# Shaping a minibinder for the anti-sigma F factor antagonist

The starting design was a helical minibinder of 92 residues that laid its first two helices against a bacterial protein, the anti-sigma F factor antagonist.

Target sequence: MLHYEIQGDSLIIYIKDELDHHAVTYLRETSDRLIEAGNVKNIVFDFKDVSFMDSSGIGLIMGRYKKVMFIGGKAAVTNVGNAVDRIFKISGLYKIIEKYDTIQEALYENRI

Starting design: SDESLARLLSLLHDGFALFEDVKKNLSKDAKDKARDIIFKMFDVAEEVMDEVGDADEEDREELLEAAEDRLVVLIDRLEAIIEEDEEDRDDD

Along the binder's first helix, Asp2, Leu5, Leu9 and His13 met the target's stretch from Ile90 to Lys95, while Leu9 and Leu12 reached the target's Met62. Binder residues Phe16, Phe19, Arg35, Ile38 and Phe39 gathered around the target's loop residue Phe70.

On the second helix, the binder's Phe42 and Met49 lay along the target helix running from Ser55 to Lys66. The binder's Asp43, Glu46 and Asp50 formed salt bridges with the target's Lys66, Arg28 and Arg64.

Nothing here was measured at the bench: all structures and all effects on binding are a model's predictions. Each variant was built on the best design so far, called the current lead, and compared with it.

## D50S

The calculation rated D50S about level with the starting design, which remained the current lead. The binder's Asp50, on the second helix, had rested against the target's His21 and formed a salt bridge with its Arg28. Serine gave up both and only grazed the target's Ser56. This charge pair seemed dispensable, perhaps because the binder's Glu46 also paired with Arg28.

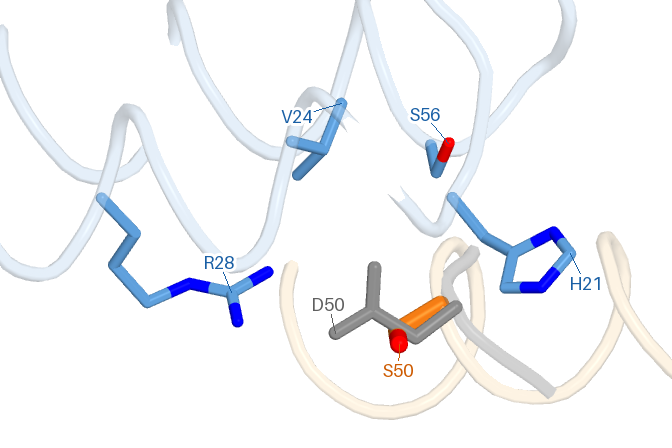
D50S near the target's His21, Val24, Arg28 and Ser56, with the old side chain in gray, the new one in orange and target residues in blue. Only one of the repeated predictions is pictured each time, with dashes for its possible hydrogen bonds; the description keeps to bonds found in a majority of the models.

## F16I and F42D

Together, F16I and F42D were strongly disfavored by the calculation and were discarded. The binder's Phe16 had lain against the target's Met69 and Phe70, and its Phe42 against the target's Met62, Tyr65, Lys66 and Met69. The model could not place the variant reliably. Putting a carboxylate on such a greasy surface is a plausible cause, since burying a charge is costly, but the two edits could not be separated.

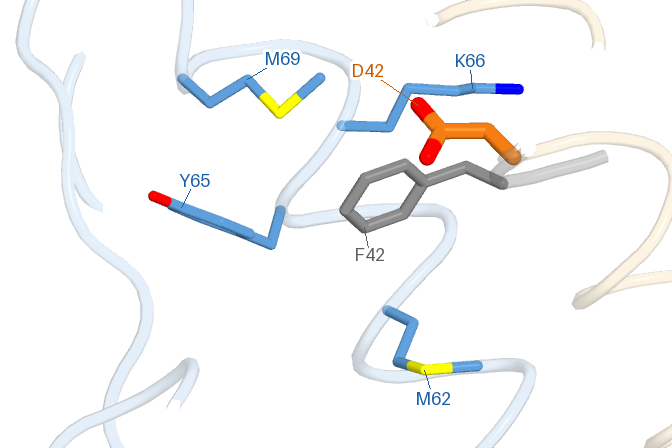
F42D, with the variant laid onto the earlier design's pose, beside the target's Met62, Tyr65, Lys66 and Met69.

## D54R

D54R was favored by the calculation and became the current lead. The binder's Asp54, on the second helix, had made no lasting contact with the target. Arginine reached the target's His21, which the binder's Asp50 no longer touched, and the backbone of the binder's Gly53 gained a hydrogen bond to the target's Ser55. A long side chain able to lie against the histidine ring may have helped settle this end of the helix.

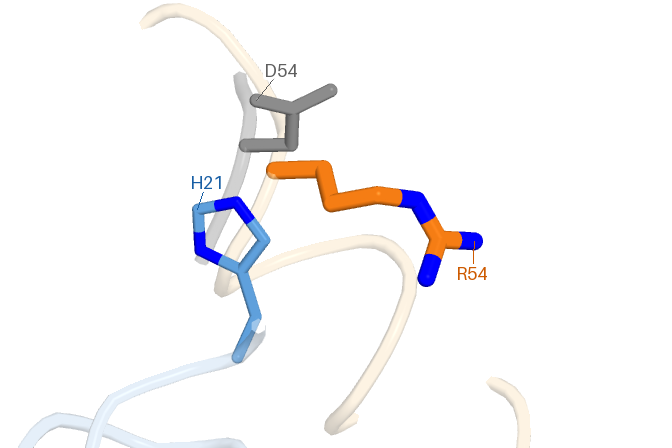
D54R beside the target's His21.

## E46N

The calculation strongly disfavored E46N, so the current lead stood. The binder's Glu46, on the second helix, had formed salt bridges with the target's Arg28 and Arg64 while lying against its Gly59. With asparagine, no trustworthy arrangement of the complex emerged. The amide is shorter and neutral, which suggests that the arginines needed glutamate's charge, its reach or both.

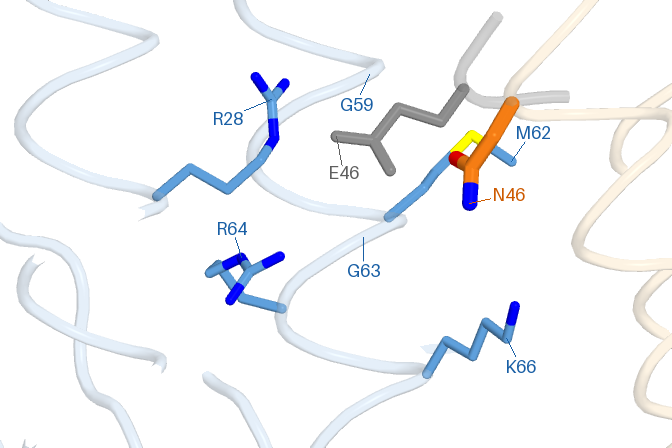
E46N among the target's Arg28, Gly59, Met62, Gly63, Arg64 and Lys66.

## F16M and E20M

The pair F16M and E20M, both on the first helix, was favored and carried forward. Where the binder's Phe16 had touched the target's Met69 and Phe70, methionine nestled against the target's Tyr65, Met69 and Ile96. Binder position 20, previously clear of the target, now brushed Met69, while the binder's Leu12 lost contact with the target's Met62. A flexible nonpolar chain may have fitted this patch better than a rigid ring, although this variant alone could not assign the credit.

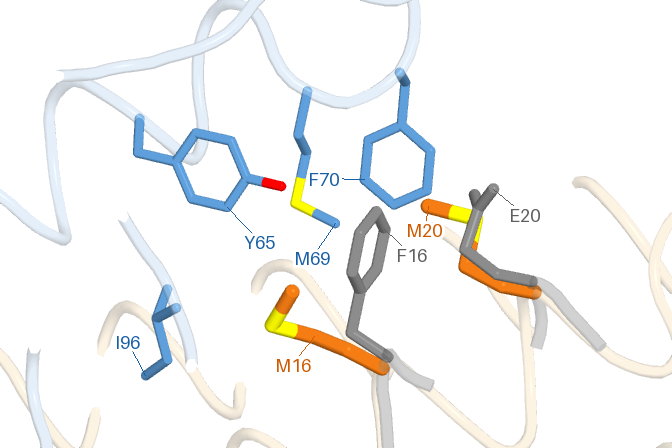
F16M and E20M with the target's Tyr65, Met69, Phe70 and Ile96.

## R35K

R35K made no appreciable difference to the calculation and was not kept. Like the arginine before it, Lys35 on the binder's second helix leaned on the target's Phe70. Both residues offer an aromatic ring a long aliphatic stem and a positive tip, which may explain the tie. A new hydrogen bond between the backbones of the binder's Met49 and the target's Ser56 brought no evident benefit.

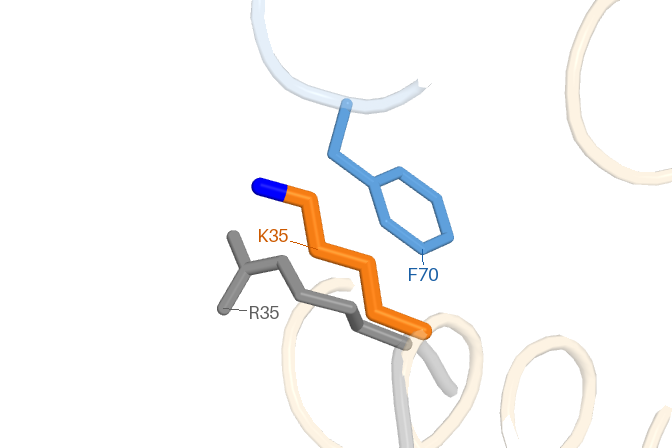
R35K next to the target's Phe70.

## M20A

The calculation was indifferent to M20A, and the current lead kept its methionine. The binder's Met20 had only skimmed the target's Met69, and alanine made no persistent contact. The earlier gain therefore probably owed more to the binder's Met16 than to the Met20 side chain, though removing Glu20 could also have played a part.

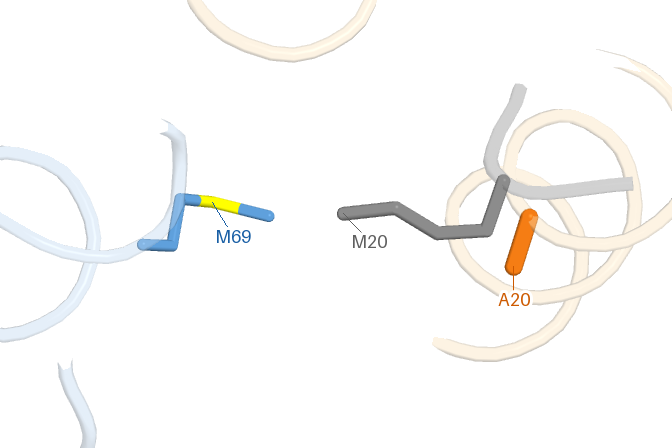
M20A near the target's Met69.

## F19M

With F19M the prediction stayed about the same, and the edit was set aside. Methionine at position 19 of the binder's first helix sat against the target's Phe70, as phenylalanine had. Nonpolar contact was apparently enough here, with no need for one ring to meet another.

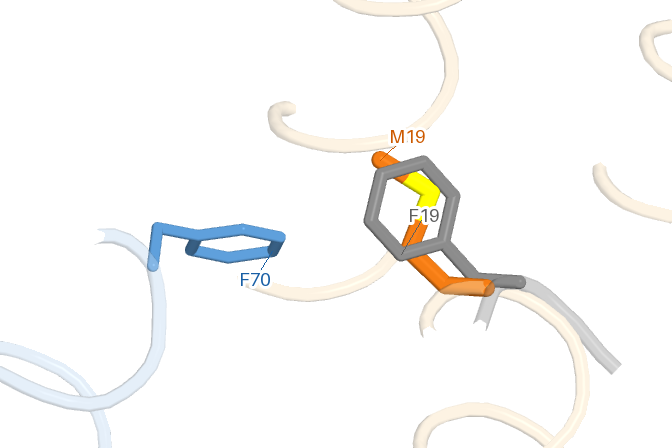
F19M alongside the target's Phe70.

## G53A

The calculation favored G53A, which joined the current lead. Position 53 on the binder's second helix kept its backbone hydrogen bond to the target's Ser55, and alanine added contact with the target's Asp54, a loop residue. Alanine also suits a helix better than glycine does, so the gain may have come from a steadier backbone as well as from the added methyl group.

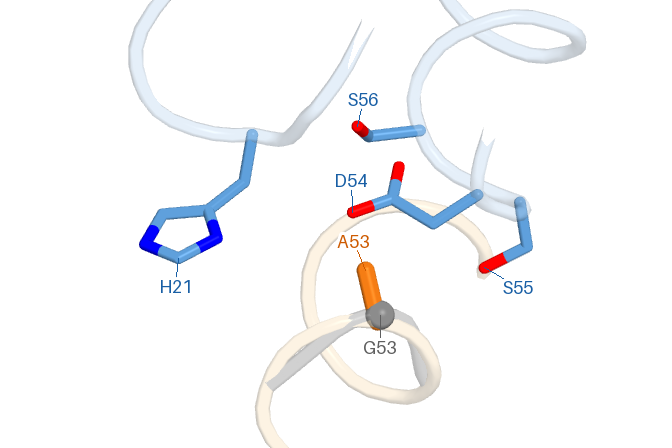
G53A with the target's His21, Asp54, Ser55 and Ser56.

## F42I

F42I was heavily disfavored and went no further. The binder's Phe42 had spanned the target's Met62, Tyr65, Lys66 and Met69, and with isoleucine the model found no dependable binding position. Unlike the earlier aspartate, this replacement was nonpolar and came alone. Being hydrophobic was thus not sufficient: the site seemed to need the breadth of the aromatic ring, which neither replacement supplied.

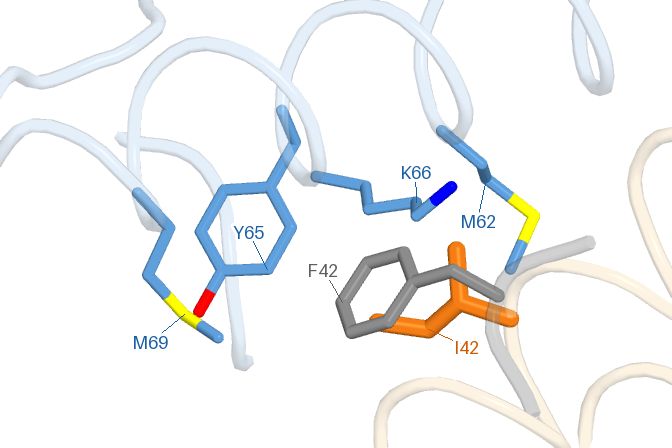
F42I facing the target's Met62, Tyr65, Lys66 and Met69.

## A6R and D29K

Combined, A6R and D29K were neither favored nor disfavored, leaving the current lead in place. Ala6, on the binder's first helix, had been in faint contact with the target's Ile90 and Ser91. Arginine lay against Ile90 and hydrogen-bonded to its backbone. Binder position 29, on the second helix, stayed clear of the target with either charge.

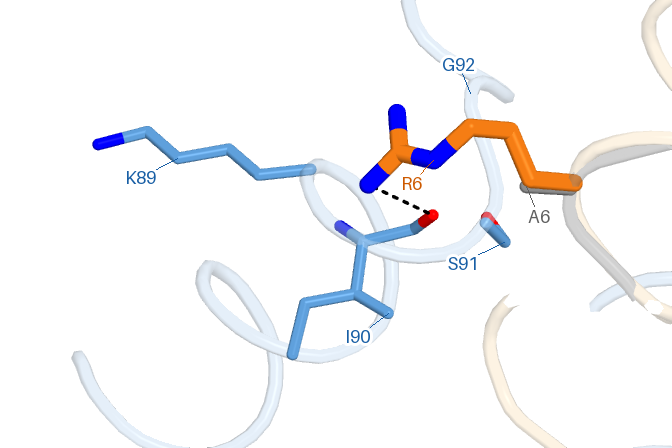
A6R near the target's Lys89, Ile90, Ser91 and Gly92.

## A6R

On its own, A6R also left the calculation essentially unmoved and was not adopted. The binder's Arg6 again replaced alanine's light touch with a hydrogen bond to the backbone of the target's Ile90. Such a bond may do little more than replace one with water. The tie also argued against the previous pair having hidden opposing effects.

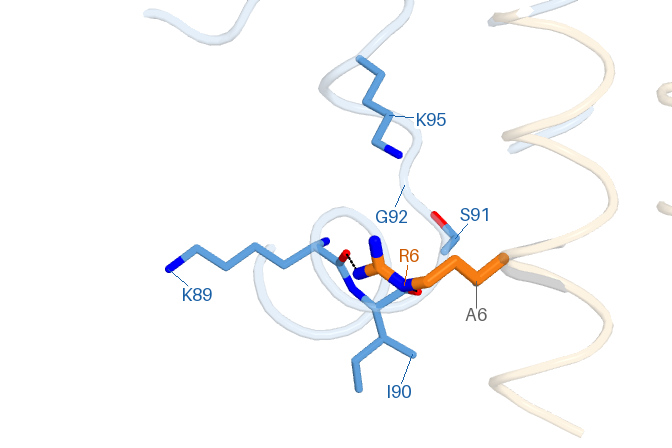
A6R with the target's Lys89, Ile90, Ser91, Gly92 and Lys95.

## E46S and R54Y

The variant carrying E46S and R54Y was disfavored by a wide margin and was dropped. The binder's Ser46 hydrogen-bonded to the backbone of the target's Gly59 but lost glutamate's salt bridges with the target's Arg28 and Arg64. The binder's Tyr54 kept contact with the target's His21, while the binder's Ala53 parted from the target's Asp54. Given the result for E46N, losing glutamate was the likelier cause, but a cost from tyrosine could not be excluded.

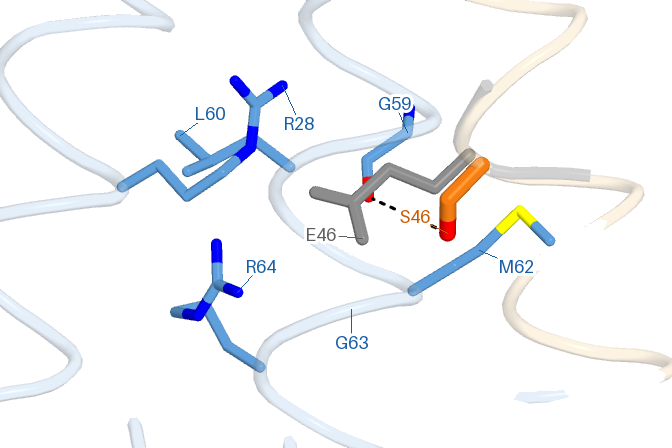
E46S among the target's Arg28, Gly59, Leu60, Met62, Gly63 and Arg64.

## A45S

A45S came out roughly even in the calculation and was not retained. Ala45, on the binder's second helix, had just reached the target's Met62, and serine made fuller contact with it. There seemed to be room for a hydroxyl, though a polar group has little to offer a methionine.

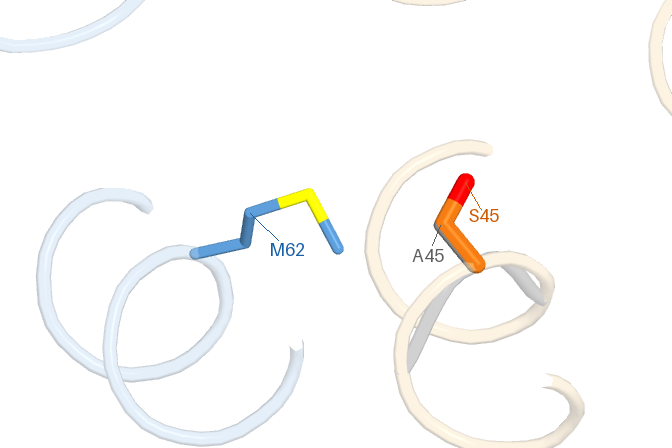
A45S beside the target's Met62.

## L9Q

The calculation sharply disfavored L9Q, and leucine stayed. Leu9, on the binder's first helix, had fitted against the target's Met62, Ser91 and Leu93. Glutamine still touched Met62 and Leu93 and exchanged Ser91 for the target's Gly92. Beyond that, the binder's Leu12 and Met16 both lost the target's Ile96, and the binder's Ile38 lost the target's Met69. A polar amide in this nonpolar spot probably loosened the fit well beyond its own position.

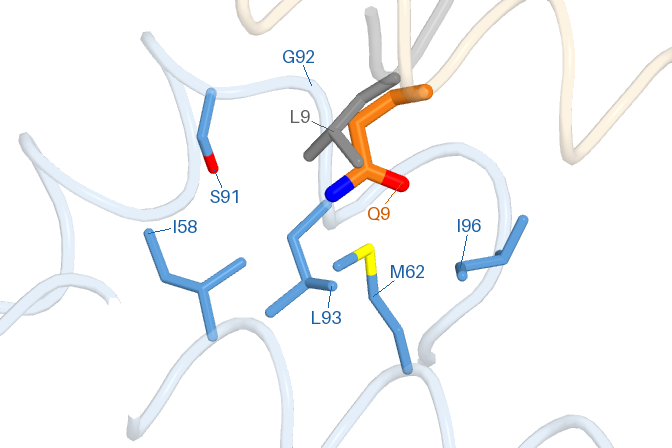
L9Q among the target's Ile58, Met62, Ser91, Gly92, Leu93 and Ile96.

## D36A and F39S

D36A with F39S, both on the second helix, drew no clear preference from the calculation, so neither was kept. Binder position 36 did not engage the target before or after. The binder's Phe39 had covered the target's Lys66 and Phe70, whereas serine only just reached Lys66. This ring appeared far more expendable than the binder's Phe42, perhaps because other residues still surrounded Phe70, although compensation by D36A was not ruled out.

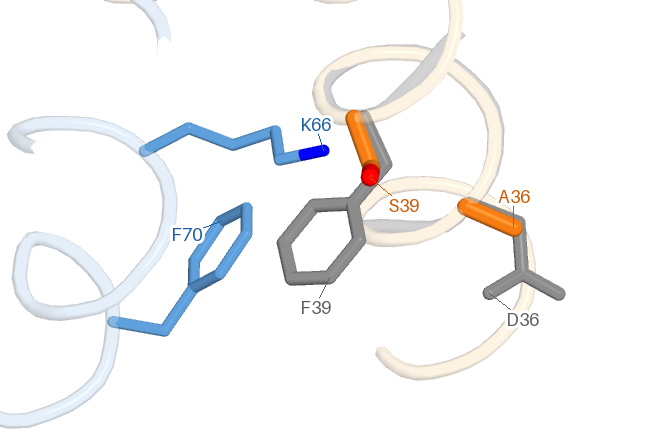
F39S and D36A, shown with the target's Lys66 and Phe70.

## E68K

The calculation treated E68K as neutral, and the current lead was unchanged. Position 68 lay on the binder's third helix, where neither glutamate nor lysine engaged the target. That separation probably explains why reversing the charge mattered so little.

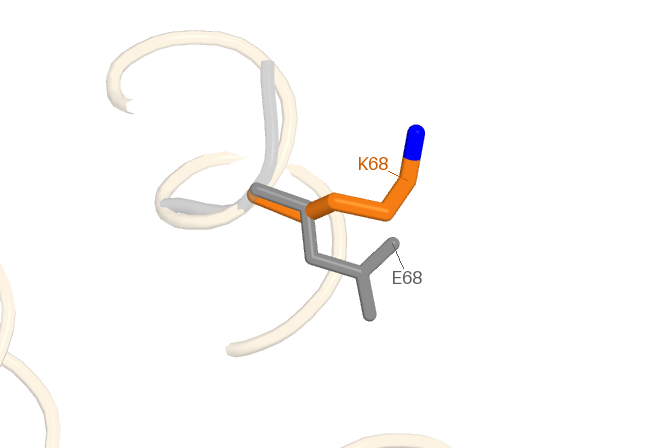
E68K, with no target residue close enough to be drawn.

## The final design

The best design overall carried F16M, E20M, G53A and D54R. The calculation favored it far above the starting design and modelled its interface with confidence.

Final design: SDESLARLLSLLHDGMALFMDVKKNLSKDAKDKARDIIFKMFDVAEEVMDEVARADEEDREELLEAAEDRLVVLIDRLEAIIEEDEEDRDDD

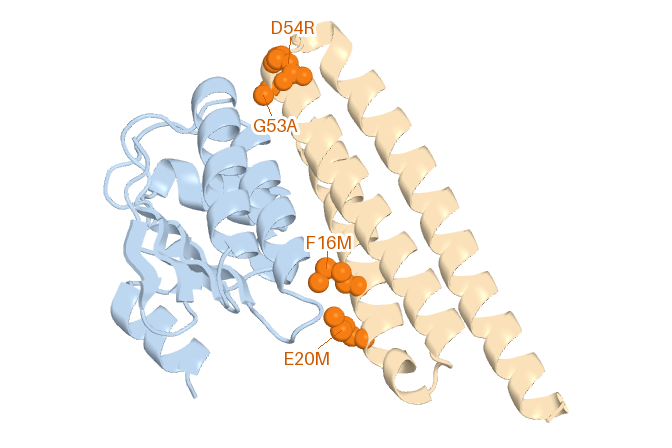
The whole final complex, with the target in pale blue, the binder in pale orange and side chains that differ from the start as orange spheres.

## What this target wants from a binder

The predictions favored an interface carried by three binder positions. These were a nonpolar leucine at 9 against the target's Met62 and Leu93, a broad aromatic ring at 42 across the target's Met62, Tyr65, Lys66 and Met69, and a long acidic side chain at 46 for the target's Arg28 and Arg64.

Around that core, they favored alanine at binder position 53, beside the target's Asp54 and Ser55, and arginine at 54, against the target's His21. Methionine at 16, reaching the target's Tyr65, Met69 and Ile96, was probably helpful too, though it was introduced only with E20M. Binder positions 6, 19, 20, 29, 35, 36, 39, 45, 50 and 68 tolerated the replacements tried, without gaining from them.

The changes to avoid, by these predictions, were a polar residue at binder position 9, a smaller nonaromatic one at 42 and a short, neutral one at 46.